Engineer: The target is a hemerythrin-like domain-containing protein from Bdellovibrionota.

Target sequence: MSDNLKPFEWTESLTLGVSSMDQQHHQLVDLINKLVDELNKGEPSNIKKQFDTLCQFVVKHFSDEENLMQSEGFPGIETHKVIHKQLLEKVGTFASSIENGNLDKNGLMSFLTMWLKSHIMGIDKKYSEHINGKKGAA

Starting binder: LEELKRLERRLKRILEMLQSMFEDVERMMRRTSNPEVRRLLRRIKRTVTDRIEVVLIILLRVMMKIDREERRMQQ

Backbone model:
């Protein structure tokens, strides 16, 4: 019944209209879906490898977002950084579970799906509106 | 601990409802060419986005509290 995890499906509601971040969000979805594939196959070393790859990209992505927000003068950057830190801390708890061999696969994917949608819809859209509003005003 | 886990589950459901509302509003915005309707929908979208942010912040705090309690119980 819960044998196979479903891939994350891209929807247009996730598009920010900031090309560099939209590209990175597509890459993030691709990496998440590669992790889904490895979780369904069940080989622990491959799961760890793909999870580590995903985490490295998330750290890079958050750094790039924060640099963009800084350079554009986004007033909400400090709140955004706090949320990024909290997301990384929660992701870290899953890394420990993988190392200990007690990973909750459904819990991980539920978290990643919830995180990605909420991160984009709830917090990334704010900086994209700031950036795109400046371009429209110019 | 069990109350925090119940709260976590309820906040996840609330967040999912808000995400669905966001997607509905975006679909309506894509379908309309009426500038007044688009302006009203944009206001609704900002409200939904603000609520997603608030719920996400609270949910992450609850998740971290649960993680701390579980680690404390193991120590």
């Amino acid at each position: 019944m819960s044998d196979n995890l479903k891939p994350f499906e891209w929807t247009e509601s996730l598009t920010l209209g900031v090309s560099s971040m939209d590209q990175q969000h597509h890459q993030l979805v691709d990496l998440i879906n590669k992790l889904v594939d490895e979780l369904n196959k069940g080989e622990p070393s491959n799961i760890k490898k793909q999870f580590d790859t995903l985490c490295q990209f998330v750290v890079k992505h958050f750094s790039d977002e924060e640099n963009l927000m800084q350079s554009e003068g986004f007033p909400g950057i400090e709140t955004h950084k706090v949320i990024h830190k909290q997301l990384l801390e929660k992701v870290g708890t899953f890394a420990s579970s993988i190392e200990n061999g007690n990973l909750d696969k459904n819990g991980l994917m539920s978290f990643l799906t919830m995180w990605l949608k909420s991160h984009i819809m709830g917090i990334d859209k704010k900086y994209s509106e700031h950036i795109n509003g400046k371009k429209g005003a110019a | 601990l069990e109350e925090l886990k119940r709260l976590e589950r309820r906040l996840k459901r609330i967040l999912e409802m808000l995400q669905s509302m966001f997607e509905d509003v975006e679909r309506m915005m894509r379908r309309t060419s009426n500038p007044e309707v688009r302006r009203l929908l944009r206001r609704i979208k900002r409200t939904v986005t603000d609520r997603i942010e608030v719920v996400l912040i609270i949910l992450l705090r609850v998740m971290m509290k649960i993680d701390r309690e579980e680690r404390r119980m193991q120590q």

Analyst: Every structure and outcome here is a computed prediction, with nothing measured.

Engineer: How does the binder fare with p.Gln19His and p.Glu26Asp, both in its first helix?

Analyst: It outperforms the start in silico and becomes the incumbent. His19 keeps glutamine's hydrogen bond to target Ser118 and adds one to that residue's backbone. The shorter Asp26 loses a salt bridge to target Lys125. Histidine's polar ring plausibly drives the gain, though neither mutation is isolated.

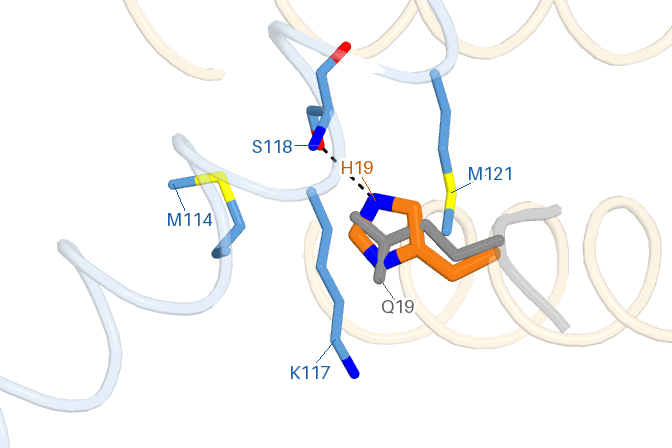
Binder p.Gln19His, old side chain gray and new orange, with target Lys117, Ser118 and Met121 in blue. In every panel, a dashed line is a polar contact in that particular model; the description keeps to bonds found in a majority of the models.

Engineer: What about p.Glu8Lys in the first helix, with p.Met64Leu and p.Arg71Ala in the second?

Analyst: They come out about level, so the incumbent stays. Binder position 8 has no stable contact either way, and Arg71 only grazes target Thr93. Leu64 retains target Glu89 and Lys90 but loses Thr93, suggesting that this contact matters little.

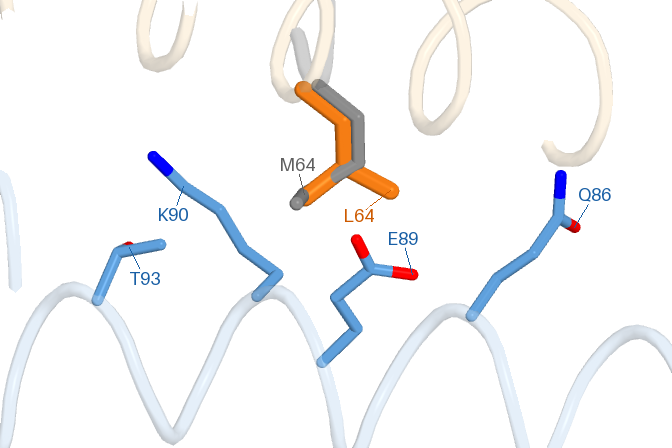
Binder p.Met64Leu with target Glu89, Lys90 and Thr93.

Engineer: And p.Phe22Arg, p.Leu56Tyr and p.Met64Glu?

Analyst: That round underperforms badly in silico. On the first helix, Arg22 loses phenylalanine's contacts with target Ser13 and Lys125, and neighbouring contacts disappear too. Glu64 brings a negative charge beside target Glu89. Tyr56 reaches more of the target, including a hydrogen bond to His119, so the other mutations may be the costly ones.

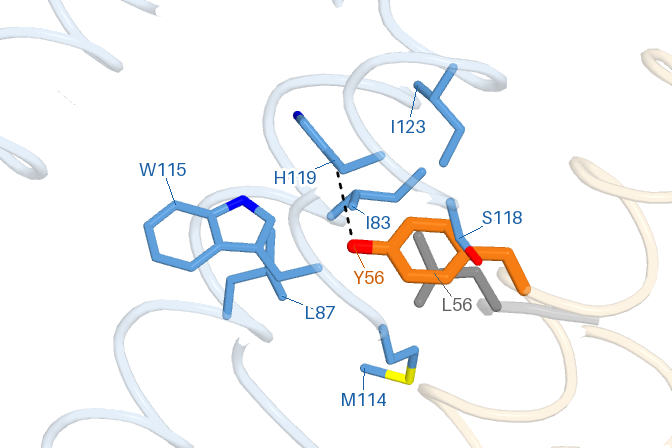
Binder p.Leu56Tyr with target Met114, Ser118, His119 and Ile123.

Engineer: What do p.Glu53Asp and p.Leu60Trp do on the second helix?

Analyst: They underperform the incumbent in silico. Asp53 preserves the salt bridge to target Lys126, but Trp60 loses leucine's contacts with target Leu87 and Phe111, keeping only Gln86. Tryptophan may be too bulky for that hydrophobic patch.

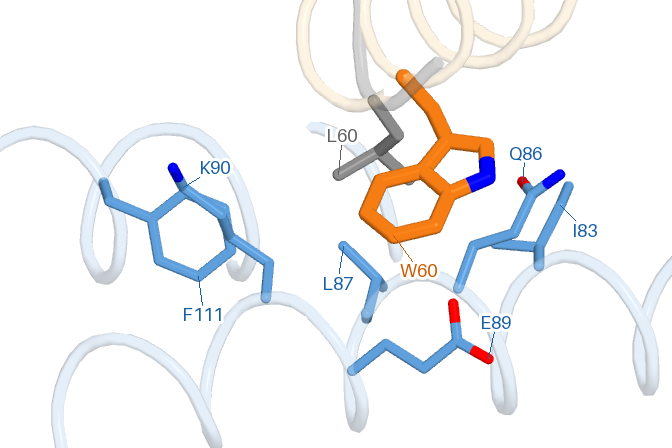
Binder p.Leu60Trp with target Gln86, Leu87 and Phe111.

Engineer: How about p.Leu59Phe and p.Arg71Ser, on the same helix?

Analyst: The result is essentially a tie, and neither is kept. Phe59 rests against target Met114 just as leucine does, while Ser71 gives up only a marginal contact. New contacts from binder Lys12 and Glu16 bring no evident benefit.

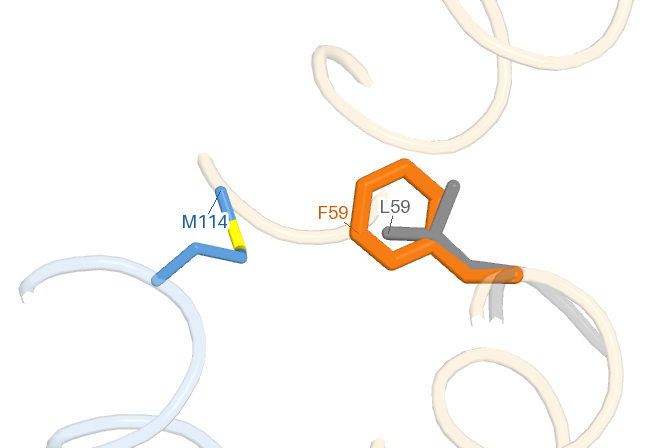
Binder p.Leu59Phe with target Met114.

Engineer: What happens with p.His19Val, p.Asp26Glu and p.Arg61Lys?

Analyst: In silico, the trio underperforms. Val19 still touches target Lys117 and Met121, but its side chain cannot hydrogen-bond to Ser118. Glu26 restores the bridge to target Lys125, apparently without making up the loss. Binder position 61 skims target Gln86 either way.

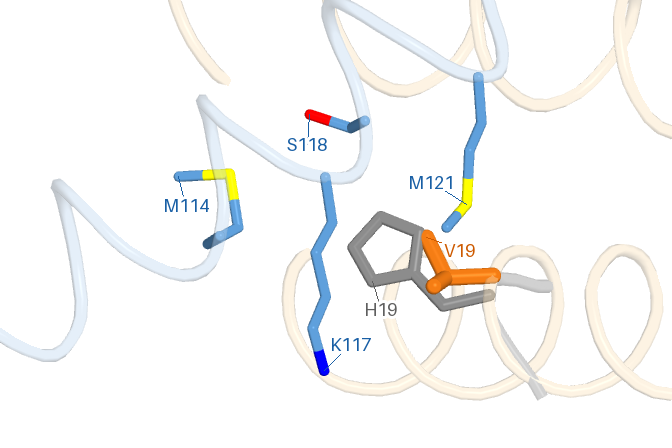
Binder p.His19Val with target Lys117, Ser118 and Met121.

Engineer: And p.His19Lys with p.Arg46Lys, on the second helix?

Analyst: This pair underperforms by a wide margin in silico. The binder cannot be placed reliably, so contacts offer no explanation. One possibility is that Lys19 is repelled by target Lys117.

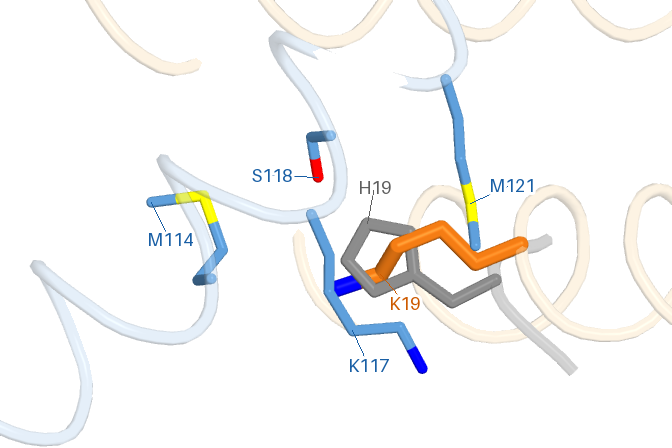
Binder p.His19Lys with target Lys117, Ser118 and Met121.

Engineer: What does p.Thr49Ser do alone?

Analyst: It outperforms in silico, giving a new incumbent. On the second helix, Ser49 keeps the hydrogen bond to target Met121's backbone and adds one to Gly122's, while giving up threonine's packing. Dropping the methyl group may let the hydroxyl settle closer to the main chain.

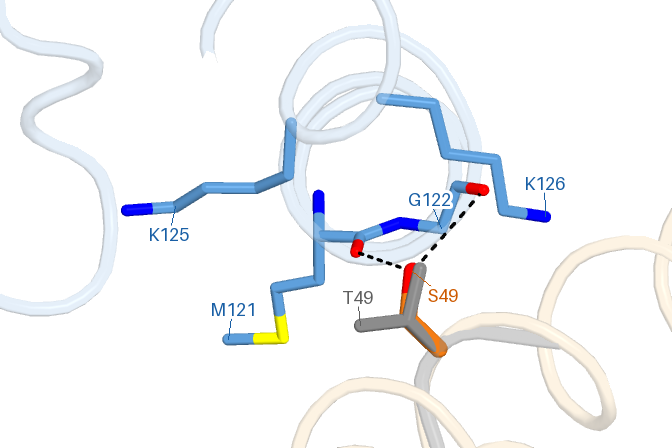
Binder p.Thr49Ser with target Met121 and Gly122.

Engineer: From there, how do p.Ser49Leu, p.Glu53Gln and p.Met63Ile fare?

Analyst: They underperform heavily in silico. Leu49 forfeits the backbone hydrogen bonds, and neutral Gln53 touches target Lys126 without a salt bridge. Ile63 keeps methionine's partners, target Lys90 and Phe111, so the lost polar interactions are the likelier cause.

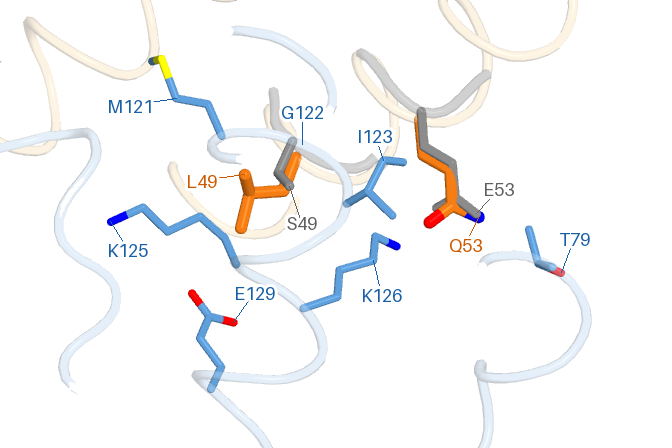
Binder p.Glu53Gln and p.Ser49Leu with target Met121, Gly122 and Lys126.

Engineer: What about p.Asp26Arg and p.Leu59Ile?

Analyst: The variant underperforms the incumbent in silico. Arg26 gains hydrogen bonds to the target backbone at Glu12, Ser13 and Thr15, but sits near positively charged Lys125. Binder Ser49 also loses its bond to target Gly122, while Ile59 still meets target Met114. Repulsion may outweigh the added bonds.

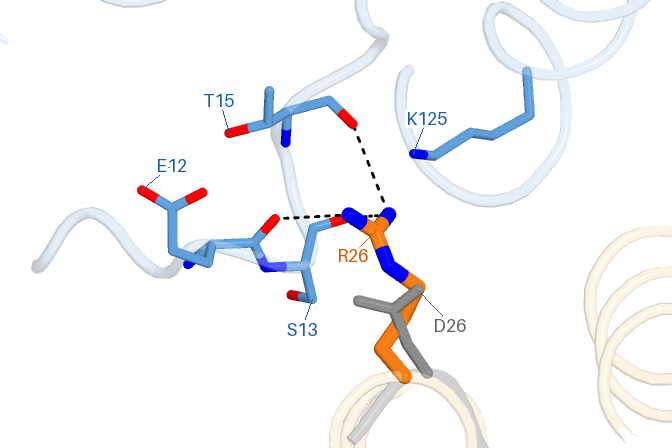
Binder p.Asp26Arg with target Glu12, Ser13, Thr15 and Lys125.

Engineer: And p.His19Leu, p.Glu53Asp and p.Ile57Trp?

Analyst: Together they underperform in silico. Leu19 covers much of histidine's footprint but loses the hydrogen bonds to target Ser118, echoing valine. Trp57 finds only isoleucine's existing partner, target Ile83. Asp53 keeps its salt bridge, but appears in another losing round and could share the blame.

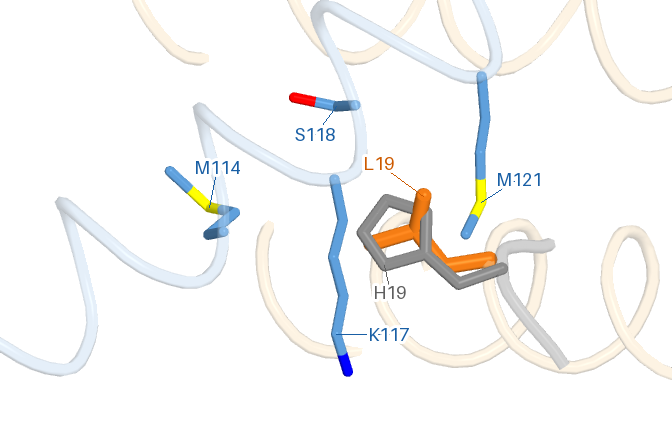
Binder p.His19Leu with target Lys117, Ser118 and Met121.

Engineer: What comes of p.Lys45Glu and p.Met63Ile, both on the second helix?

Analyst: They outperform in silico, and both join the incumbent. Glu45 turns a like-charge encounter with target Lys125 into a salt bridge, although it lies near target Glu129. Binder Glu23 also gains a bridge to target Lys117. Ile63 keeps the same partners, making the charge reversal the more plausible contributor.

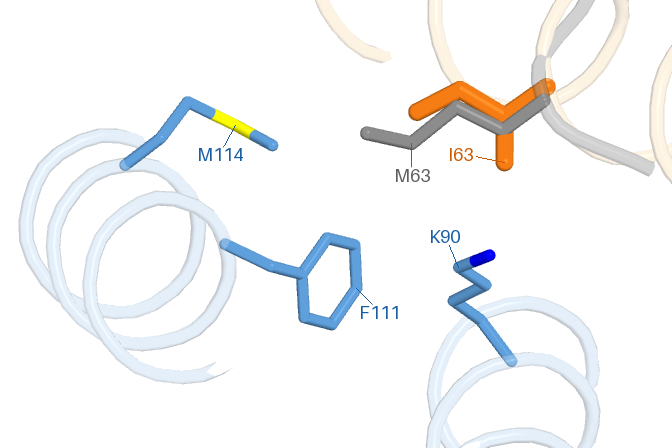
Binder p.Met63Ile with target Lys90 and Phe111.

Engineer: How do p.Arg46Lys and p.Met64His compare?

Analyst: They roughly match the incumbent, which stands. Lys46 loses arginine's salt bridge to target Glu129 but also escapes the like charge of Lys126, perhaps an even trade. His64 leaves target Gln86 and merely brushes Glu89. This hints that Lys19 causes the earlier collapse, though the background differs.

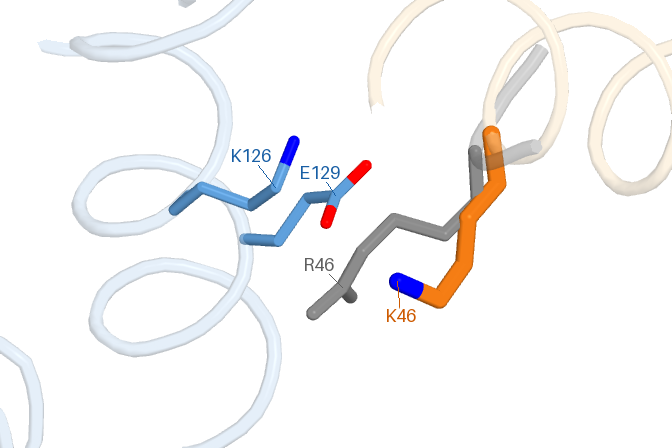
Binder p.Arg46Lys with target Lys126 and Glu129.

Engineer: What about p.His19Arg and p.Ile52Leu?

Analyst: In silico they underperform severely. Arg19 loses the hydrogen bond to target Ser118 and puts positive charge beside Lys117, whose bridge to binder Glu23 disappears. On the second helix, Leu52 also loses touch with target Ser118, so both mutations may hurt.

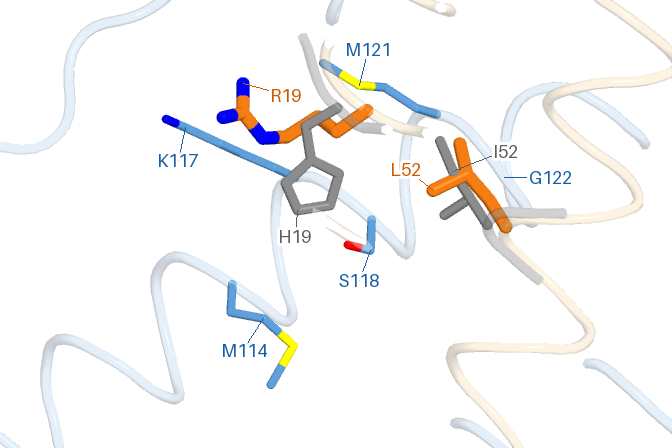
Binder p.His19Arg and p.Ile52Leu with target Lys117, Ser118, Met121 and Gly122.

Engineer: And p.Arg46His with p.Glu53Leu?

Analyst: That combination underperforms in silico. Leu53 stays against target Ile123 but cannot pair with the charge of Lys126. His46 replaces the salt bridge to target Glu129 with a hydrogen bond, and binder Glu45 loses its bridge to target Lys125. The weakened charge network probably explains the drop.

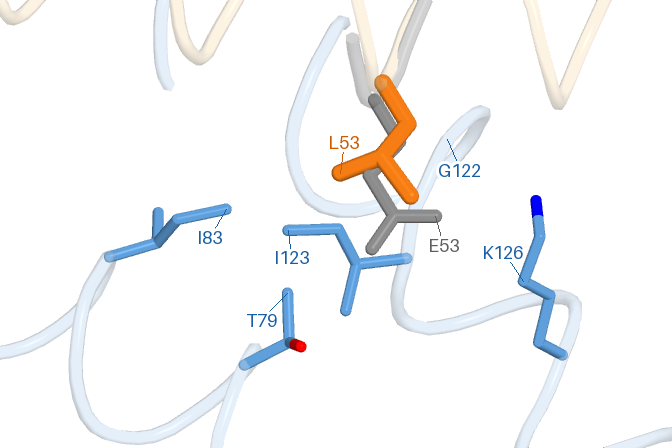
Binder p.Glu53Leu with target Ile123 and Lys126.

Engineer: What do p.Leu56Tyr, p.Ile58Ala and p.Leu60Met give?

Analyst: A design that outperforms the incumbent in silico and replaces it. Tyr56 keeps target Ser118 and Ile123 and extends its aromatic ring to Met114 and Trp115. Flexible Met60 retains target Gln86 and Phe111 but loses Leu87, and binder position 58 has no stable contact. Tyrosine's broader coverage may be the benefit, masked earlier by its companions, but no round isolates it.

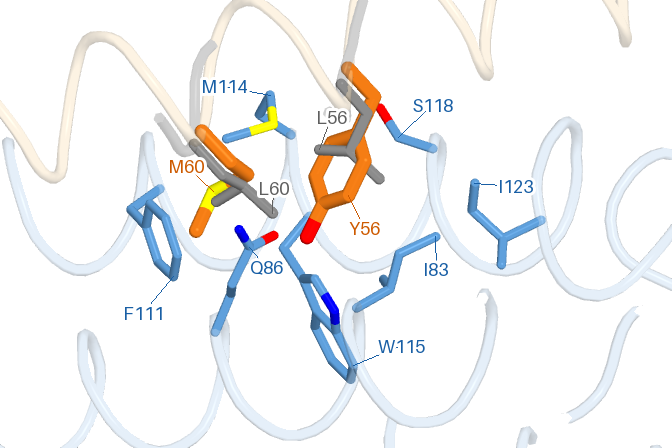
Binder p.Leu56Tyr and p.Leu60Met with target Gln86, Phe111, Met114 and Trp115.

Engineer: Which design is best overall?

Analyst: This incumbent, which far outperforms the start in silico and has a confidently predicted interface. It carries p.Gln19His, p.Glu26Asp, p.Lys45Glu, p.Thr49Ser, p.Leu56Tyr, p.Ile58Ala, p.Leu60Met and p.Met63Ile.

Final binder: LEELKRLERRLKRILEMLHSMFEDVDRMMRRTSNPEVRRLLRRIERTVSDRIEVVYIALMRVIMKIDREERRMQQ

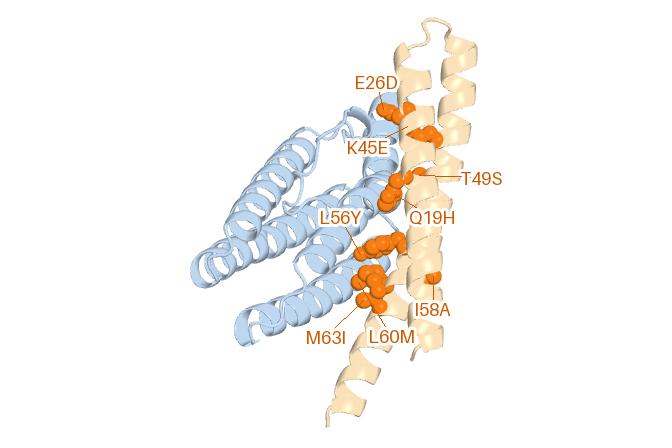
The final complex, with the target pale blue, the binder pale orange and side chains changed from the start as orange spheres.

Engineer: What does this target want from a binder?

Analyst: The predictions favor compact hydrogen-bonding groups at the centre: binder His19 against target Ser118, and binder Ser49 against the target backbone around Met121. They favor hydrophobic cover alongside, with binder Phe22 and Ile52 on target Met121, Tyr56 across target Met114 and Trp115, and Met60 and Ile63 on target Phe111. Acidic binder residues at 23, 45, 50, 53 and 67 complement the target's Lys117, Lys125, Lys126 and Lys90.

Most mutations come in groups, so individual verdicts remain inferences. Still, the predictions favor avoiding positive charge at binder positions 19, 22 and 26, aliphatic replacements at 19, 49 and 53, and tryptophan at 60.